Biochemist: One residue stands out on this bacterial target, the GatB/YqeY domain-containing protein: a tyrosine on a helix, crowded by four residues of a 92-residue minibinder. Around it lie many glutamates, one arginine and a greasy patch near a methionine. These are the two chains.

Target sequence: MVDDGSAMSTNLEAQLREQLTAAIKAKDLRTANLIRMINTKIMERRTAKGFTGTVDDALILDVIATYKKSMEKARAEYASAGERGKEQIAEIEFEVAWCSKFLPQGLSEAELREAVVKVVAELPSKDPKMAGRVIGAIKKQFGDRADAQLAKKFAEEELAKG

Starting binder, the first template: MESSREEARAVIRFLLKVLEAIIVSDDPEEIEVIAESAFFFAMRKLRPYAGSKFAIKLAEIKRDLKEALKMDREDRVRVIKDLKRRLKEILQ

Computed backbone of the complex, before any changes:
Amino acid sequence: MVDDGSAMSTNLEAQLREQLTAAIKAKDLRTANLIRMINTKIMERRTAKGFTGTVDDALILDVIATYKKSMEKARAEYASAGERGKEQIAEIEFEVAWCSKFLPQGLSEAELREAVVKVVAELPSKDPKMAGRVIGAIKKQFGDRADAQLAKKFAEEELAKG
Amino acid sequence: MESSREEARAVIRFLLKVLEAIIVSDDPEEIEVIAESAFFFAMRKLRPYAGSKFAIKLAEIKRDLKEALKMDREDRVRVIKDLKRRLKEILQ
Repeated sequence: MVDDGSAMSTNLEAQLREQLTAAIKAKDLRTANLIRMINTKIMERRTAKGFTGTVDDALILDVIATYKKSMEKARAEYASAGERGKEQIAEIEFEVAWCSKFLPQGLSEAELREAVVKVVAELPSKDPKMAGRVIGAIKKQFGDRADAQLAKKFAEEELAKG
Repeated sequence: MESSREEARAVIRFLLKVLEAIIVSDDPEEIEVIAESAFFFAMRKLRPYAGSKFAIKLAEIKRDLKEALKMDREDRVRVIKDLKRRLKEILQ
């Protein structure tokens, strides 16, 4: 009779289970498959060689965050495929939005644009070559709270205003 | 590159087994969830190794399978046999 749950791990595990049950009942295969993928990633962590911890909310959040980053990279790849990739981009945007509901609230688009504008204003010049410096400053200040693709987009837009 | 090809082959072989199970089924609606899940996982598992164009081909096959499951058995089997051929071509 080992209680391996903490209040945090119990909360997130219960949320995933409830959402999966609801998705199956609603025949929402997209959401059900996404949750099953997350559960598979959690199981991979639990069974990885060298794992000595417990499955708690922190581990589950890390799985979700890692999956979100993988999907953001996939979105960029599908964008380069043009029209043939648009269906996959739509699926990825759904998955990214779902992941974001669980993660610590990141900067809104407005907050991120304001931060980018501030960083660009502090540069010695508005040279498009500075995009990497702007992105680096944003990541240093906000970490994972700043959407990397949006930050790049806003940095490039702001620097182009010359 | 050669390790990515071996993993793609294994996933494609798995999908071929799923399609064969659908062909022999008397009630393909019971396995629709299984087929949808298999392609969902295959497309996501293979994308890092084989690229977005490969995943797009799988998505197109999945879409055609979903339409085939709405057909009468004779037409459904014929279409699925064609889908198996298209999957095997990806292995080449």

The tyrosine is the target's Y78, touched by the binder's R47, S52, A55 and I56. The binder's second helix also lays F40 and F41 against the target's M37, and its third helix pairs E60 with the target's R84. How far can we trust what follows?

Structural biologist: Everything here, shapes and outcomes alike, comes from a structure prediction model; no assay has tested any of it. Each variant is compared with the template, the best design so far.

Biochemist: Start with M43K/R47Y/A55K/E60G. On the binder's helix 2, M43 only grazes the target's Q88, while R47 packs against A74 and Y78 and forms a salt bridge with E77. On helix 3, A55 rests on Y78 and E60 pairs with R84. What happens?

Structural biologist: The variant is far less likely to bind, by the model, so the template stays. No reliable placement emerges, which leaves no new contacts to read. Losing two charge pairs, R47 with E77 and E60 with R84, may contribute, but four replacements together can't be separated.

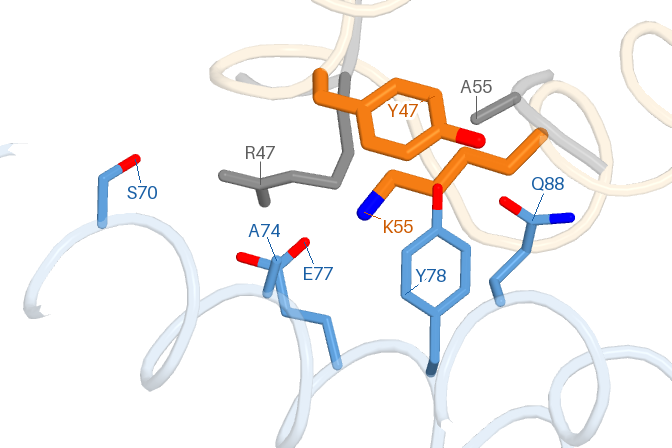
R47Y and A55K, laid onto the earlier design's pose, near the target's S70, A74, E77, Y78 and Q88, with the old side chains gray, the new ones orange and the target's residues blue. Only one of the repeated predictions is pictured each time, with dashes for its possible hydrogen bonds; the text follows the consensus of the predictions, so the two can differ.

Biochemist: Next is S37R/F40Y, both on helix 2. S37 hydrogen-bonds to the target's N33, and F40 packs among N33, L34, M37 and E95. How does the pair fare?

Structural biologist: It is predicted to bind much worse, and the template is unchanged. The model can't settle on how the variant docks. Arginine is far larger than serine and charged, so S37R may crowd a spot that holds a small side chain, though this pair alone can't show which replacement does the harm.

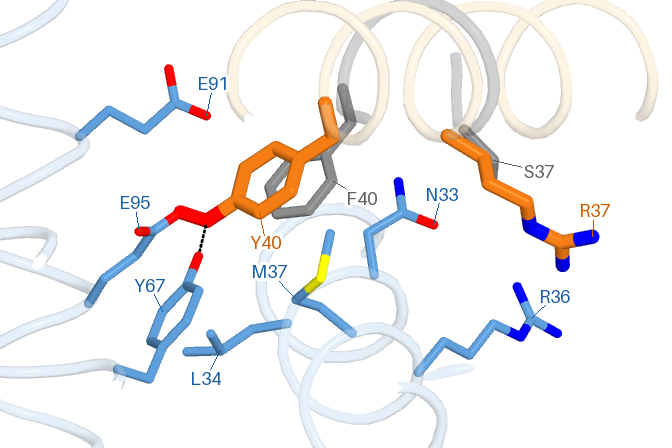
S37R and F40Y beside the target's N33, L34, R36, M37, Y67, E91 and E95.

Biochemist: Then R13N/E30L/E36D/A38S. R13 is on helix 1 and the others are on helix 2. Only E36 has a lasting contact, against the target's L29. What does the model say?

Structural biologist: This variant underperforms in silico by a wide margin, and the template holds. Its docked position can't be modelled with confidence. The contacts don't explain so large a drop: three of the four positions weren't holding the target, and E36D keeps the negative charge.

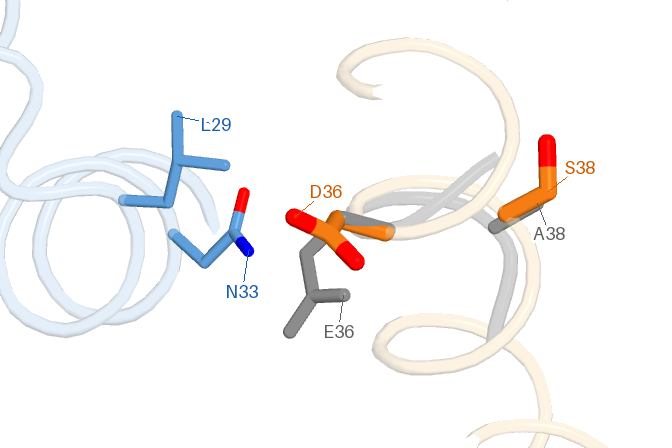
E36D and A38S, laid onto the earlier design's pose, near the target's L29 and N33.

Biochemist: Now a single replacement, K53E, on helix 3. K53 has no lasting contact with the target. What does a glutamate do there?

Structural biologist: The modelled interface improves, and K53E becomes part of the template. E53 forms a salt bridge with the target's R84, while the binder's M43 and A59 now pack against Q88. The likely reason is charge: lysine matches R84's positive charge, whereas glutamate opposes it.

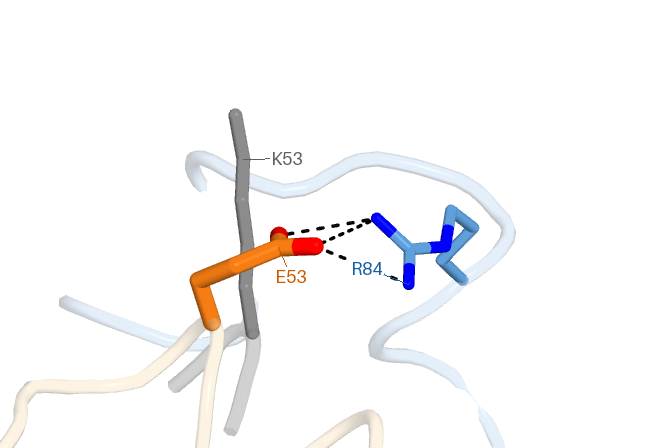
K53E near the target's R84.

Biochemist: Back to F40, still packed among N33, L34, M37 and E95. This time F40H stands alone. How does it do?

Structural biologist: It is far less likely to bind, by the model, so F40 remains. The predicted complex loses its definition, and no contacts can be assigned to H40. Histidine is aromatic too, but it is smaller and more polar than phenylalanine, which may suit the greasy L34 and M37 poorly.

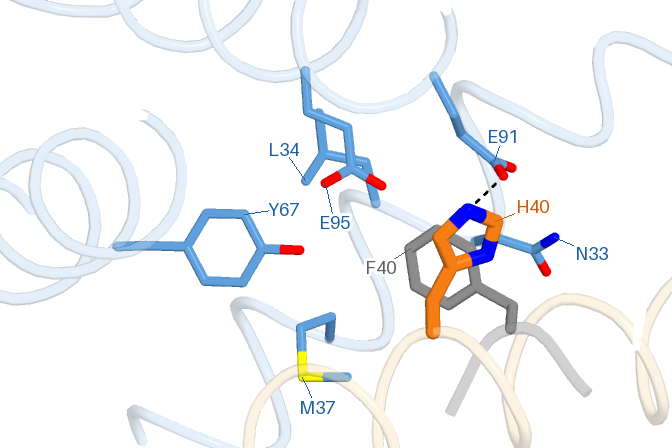
F40H near the target's N33, L34, M37, Y67, E91 and E95.

Biochemist: K57E/E60Y changes two helix 3 positions near R84. K57 only brushes that arginine, while E60 makes a salt bridge with it. What is the result?

Structural biologist: The modelled interface deteriorates sharply, and the template stays. Here the contacts can be read: E57 finds no lasting partner, Y60 merely grazes R84, and A55 loses its packing on Y78, although E32 gains a contact with L29. Losing E60's charge pair probably hurts, since tyrosine can't replace it and E57 doesn't take it over.

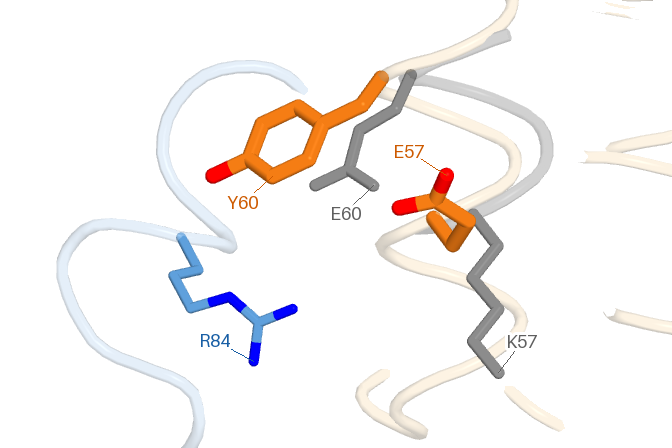
K57E and E60Y near the target's R84.

Biochemist: F41N/S52G trims one residue on each helix. F41 packs against the target's R36 and M37, and S52 against Y78. What follows?

Structural biologist: The pair is predicted to bind far worse, so neither replacement is kept. N41 barely reaches M37, and G52 hardly meets Y78. Two hydrogen bonds elsewhere also vanish, S37 to N33 and R47 to S70. Both new side chains offer less surface to pack, a plausible cause, but the two effects can't be split.

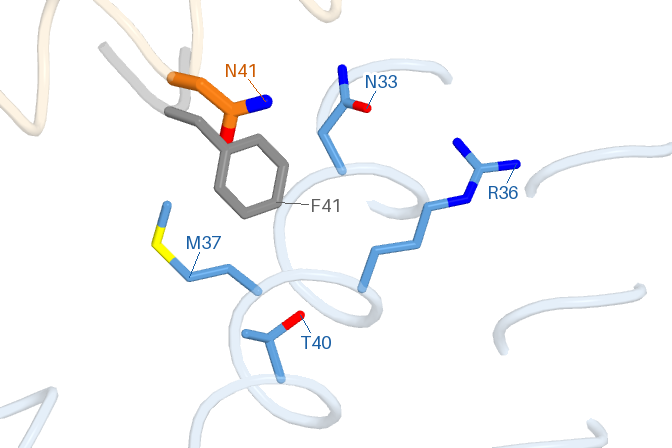
F41N near the target's N33, R36, M37 and T40.

Biochemist: R44W is next, in the middle of helix 2. R44 packs on M37, hydrogen-bonds to Y67 and forms salt bridges with E91 and E95. What does tryptophan bring?

Structural biologist: Practically no difference: the model rates the two about equally, and R44 stays in the template. W44 gives up the charge pairs but packs against M37, K41, Y67, S70 and M71. E32 also gains L29, while R47 loses A74. The broad aromatic surface seems to make up for the lost charge.

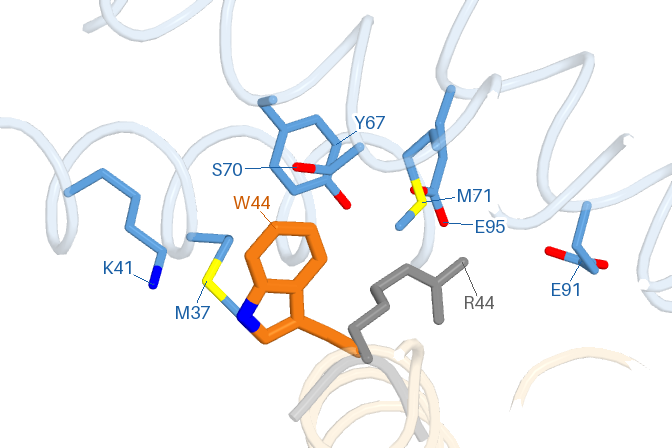
R44W near the target's M37, K41, Y67, S70, M71, E91 and E95.

Biochemist: E53D keeps the negative charge at position 53 but shortens the side chain. E53 is paired with R84. Does the length matter?

Structural biologist: The variant underperforms in silico, plainly but not drastically, so E53 stays. D53 still makes the salt bridge with R84, and R47 even gains packing on M71. The contact list therefore doesn't account for the loss; the shorter reach of aspartate is a possible cause, no more.

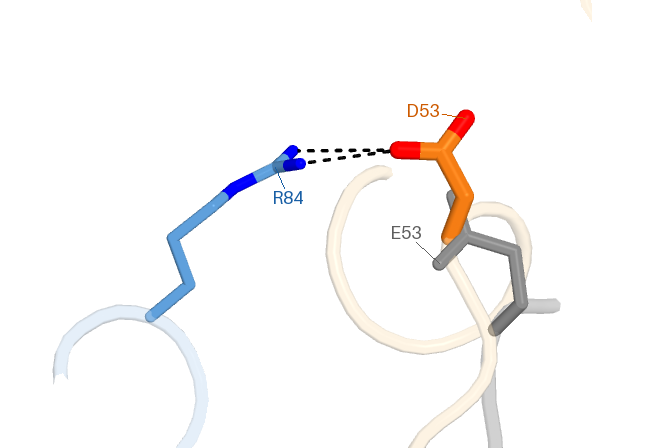
E53D near the target's R84.

Biochemist: F40M/E53Q touches both helices. F40 packs among N33, L34, M37 and E95, and E53 holds R84. How does this one rank?

Structural biologist: Far below the template, which doesn't change: by the model, it is much less likely to bind. The prediction gives no dependable position for either new side chain. Methionine is greasy but not aromatic, and glutamine is uncharged, so either could cost something, and the pair doesn't tell us which.

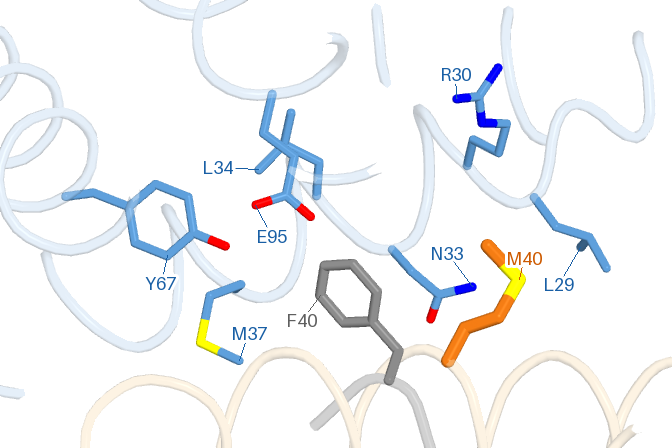
F40M near the target's L29, R30, N33, L34, M37, Y67 and E95.

Biochemist: Consider E29D/R44I/A55K/A59L. On helix 2, E29 just brushes the target's K27, and R44 has its packing, hydrogen bond and two salt bridges. On helix 3, A55 packs on Y78 and A59 on Q88. What becomes of them?

Structural biologist: The variant is predicted to bind much worse, and the template stands. The binder settles in a different pose, where I44 only skims Y78, Q88 and E91, and D29, K55 and L59 have no lasting contact. Isoleucine has neither arginine's charge nor tryptophan's broad ring, which may matter, but four changes share the blame.

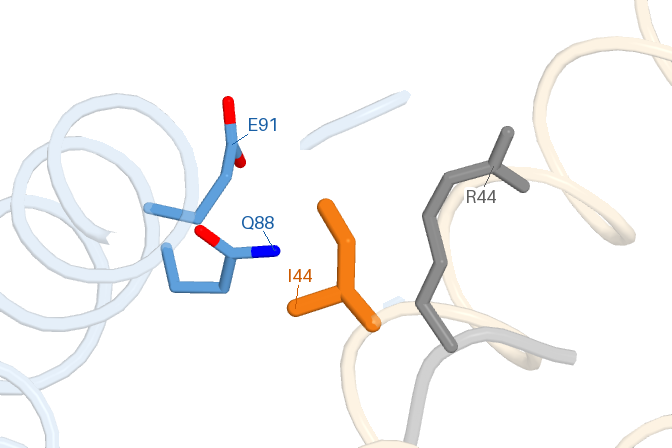
R44I, with the old binder laid onto the new pose, near the target's Q88 and E91.

Biochemist: S37T/F40Q/F41W/R44L rewrites much of the helix 2 face. S37 hydrogen-bonds to N33, F40 packs on N33, L34, M37 and E95, F41 on R36 and M37, and R44 reaches M37, Y67, E91 and E95. What is the outcome?

Structural biologist: A large predicted loss of binding, with nothing carried forward. The model doesn't commit to a docked arrangement, so these residues have no readable contacts. F40Q swaps an aromatic ring for a polar chain beside L34 and M37, a likely weakness, though the other three replacements may weigh as much.

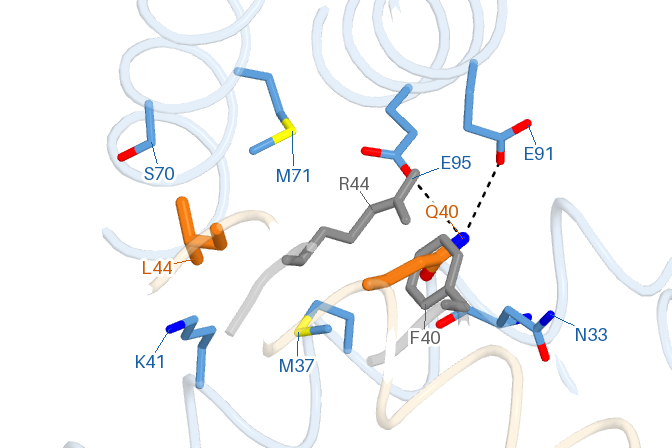
F40Q and R44L near the target's N33, M37, K41, S70, M71, E91 and E95.

Biochemist: F40Y/M43I is another helix 2 pair. F40 has the packing just described, and M43 packs on Q88. What does the model make of it?

Structural biologist: It outperforms the template in silico, so both replacements are carried forward. Y40 still packs on N33, M37 and E95, though no longer on L34, and adds hydrogen bonds to Y67 and E95. I43 only grazes Y78 and Q88. R44 gains a hydrogen bond to Q88, while R47 loses its bond to S70. Tyrosine keeps the ring and adds a polar group, which probably helps, but M43I may share the credit.

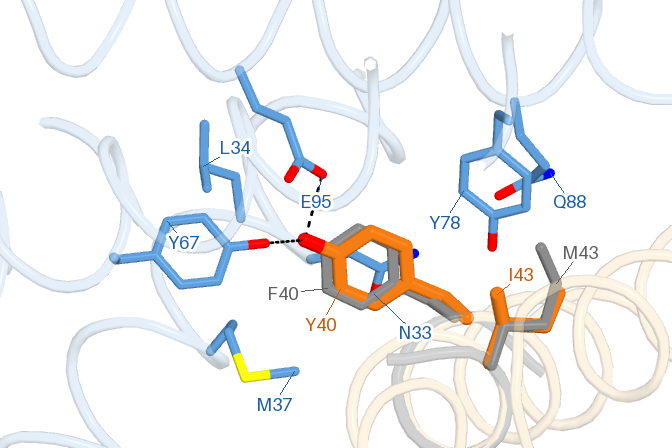
F40Y and M43I near the target's N33, L34, M37, Y67, Y78, Q88 and E95.

Biochemist: From that new template comes S37Q/Y40H/F41Y/E53Y. S37 hydrogen-bonds to N33 and R36, Y40 has the contacts you describe, F41 packs on R36 and M37, and E53 pairs with R84. How does it compare?

Structural biologist: The modelled interface deteriorates badly, and the template keeps all four residues. No trustworthy docking comes out. E53Y removes the negative charge facing R84, one likely cost, but the variant can't apportion the damage.

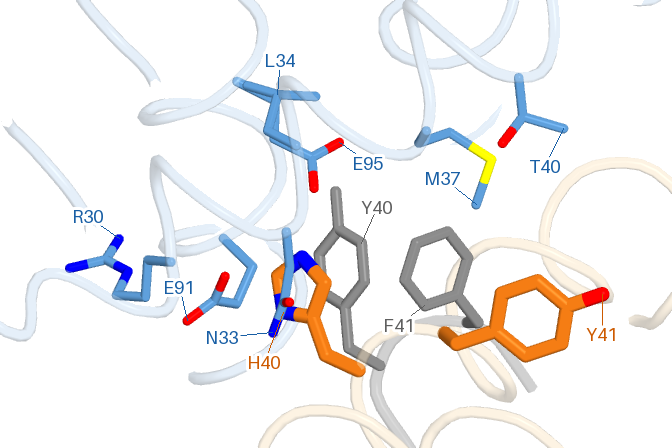
Y40H and F41Y near the target's R30, N33, L34, M37, T40, E91 and E95.

Biochemist: K62R is a conservative replacement on helix 3. K62 has no steady contact in this template. Does arginine change anything?

Structural biologist: Not noticeably: the predicted binding is about the same, and K62 stays. R62 does form salt bridges with E87 and E91. Since both side chains are positive, the new pairs may add little, and an extra contact on paper isn't always a gain.

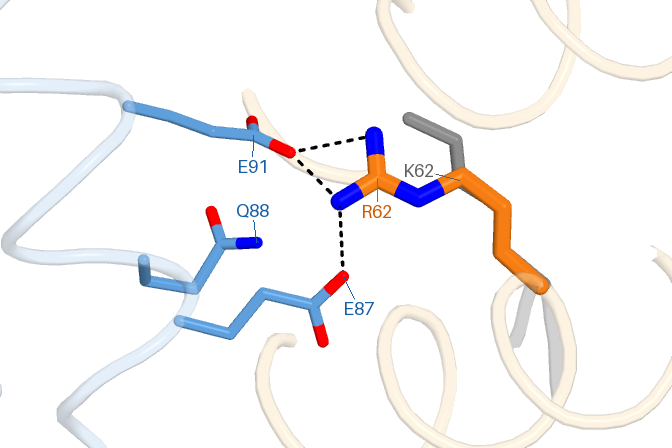
K62R near the target's E87, Q88 and E91.

Biochemist: E36K/R44Y returns to helix 2. E36 packs on L29. R44 packs on M37 and M71, hydrogen-bonds to Q88 and pairs with E95. What happens here?

Structural biologist: This variant is much less likely to bind, by the model, and the template is retained. Neither new residue can be placed with confidence. Y44 can't form the salt bridge, but neither can W44, which costs nothing, so lost charge at 44 is a weak explanation by itself. The reversed charge at 36 is equally suspect.

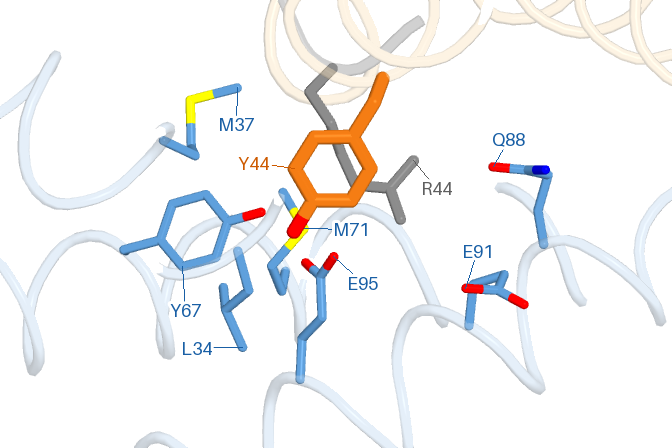
R44Y, laid onto the earlier design's pose, near the target's L34, M37, Y67, M71, Q88, E91 and E95.

Biochemist: K66R sits further along helix 3, where K66 has no lasting contact. What does that replacement do?

Structural biologist: It leaves the prediction essentially level, so K66 remains for now. R66 forms a salt bridge with E87. As at position 62, the charge is unchanged, which may be why the new pair makes no clear difference.

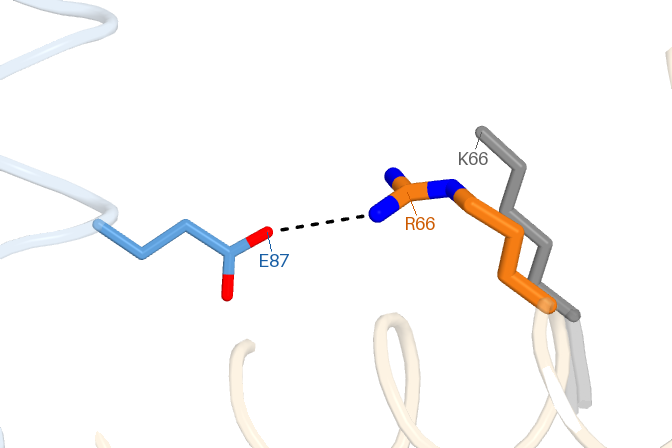
K66R near the target's E87.

Biochemist: Finally, V33A/S52L/I56L/K66R. V33, on helix 2, packs on L29. On helix 3, S52 packs on E77 and Y78, I56 on Y78 and R84, and K66 is unpaired. What is the verdict?

Structural biologist: The variant is predicted to bind better, and all four replacements enter the template. A33 still packs on L29, and L52 still meets E77 and Y78. L56 keeps Y78 and R84 and adds A81, R66 pairs with E87, and Y40 gains packing on E91. More greasy surface from L52 near Y78 may help. K66R alone is neutral, so it is unlikely to explain the gain by itself, but the other three aren't separated.

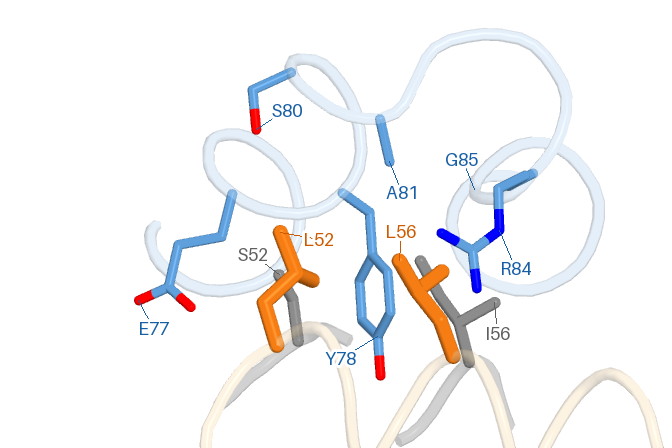
S52L and I56L near the target's E77, Y78, S80, A81, R84 and G85.

Biochemist: So which design ends up best, and how far has it come?

Structural biologist: This last variant is the overall best, and the model rates it far more likely to bind than the starting design. It carries V33A, F40Y, M43I, S52L, K53E, I56L and K66R.

Final binder: MESSREEARAVIRFLLKVLEAIIVSDDPEEIEAIAESAFYFAIRKLRPYAGLEFALKLAEIKRDLREALKMDREDRVRVIKDLKRRLKEILQ

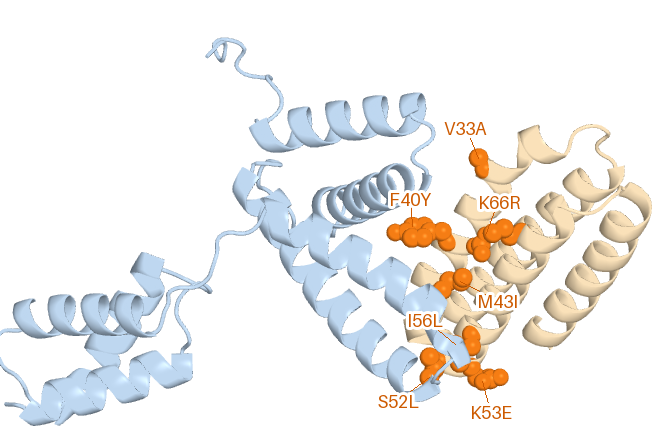
The whole final complex, with the target pale blue, the binder pale orange and the side chains that differ from the start shown as orange spheres.

Biochemist: What, then, does this target want from a binder?

Structural biologist: The predictions favor two helices with different jobs. On helix 2, position 40 needs an aromatic ring beside N33 and M37. Phenylalanine serves, and tyrosine, which also bonds to Y67 and E95, appears in a better design, though alongside M43I. Histidine fails there even alone; methionine and glutamine appear only in failing combinations. F41 is best left as it is, since asparagine, tryptophan and tyrosine all fail, always in company. The same caution covers S37, where a small side chain bonds to N33.

Biochemist: And position 44, facing those glutamates?

Structural biologist: Arginine fits, with its charge near E91 and E95, but tryptophan does about as well by packing. Isoleucine, leucine and tyrosine appear only in losing groups. R47, which pairs with E77 and packs by Y78, is worth keeping, though its one replacement is also tested in a group.

Biochemist: What about helix 3?

Structural biologist: It should put negative charge toward R84. Glutamate at 53 has the clearest support: it beats lysine and aspartate in single replacements. Keeping E60 as well looks wise, since both variants that lose it fare far worse, though other changes accompany each. Around Y78, leucines at 52 and 56 belong to the best design, and A55 should stay small, because lysine there appears in two failures. Arginine at 62 or 66 can reach the target's glutamates, but neither helps clearly alone. What to avoid, then, is positive charge facing R84, a non-aromatic residue at 40, and bulk at 37 or 55, with the last two the less certain.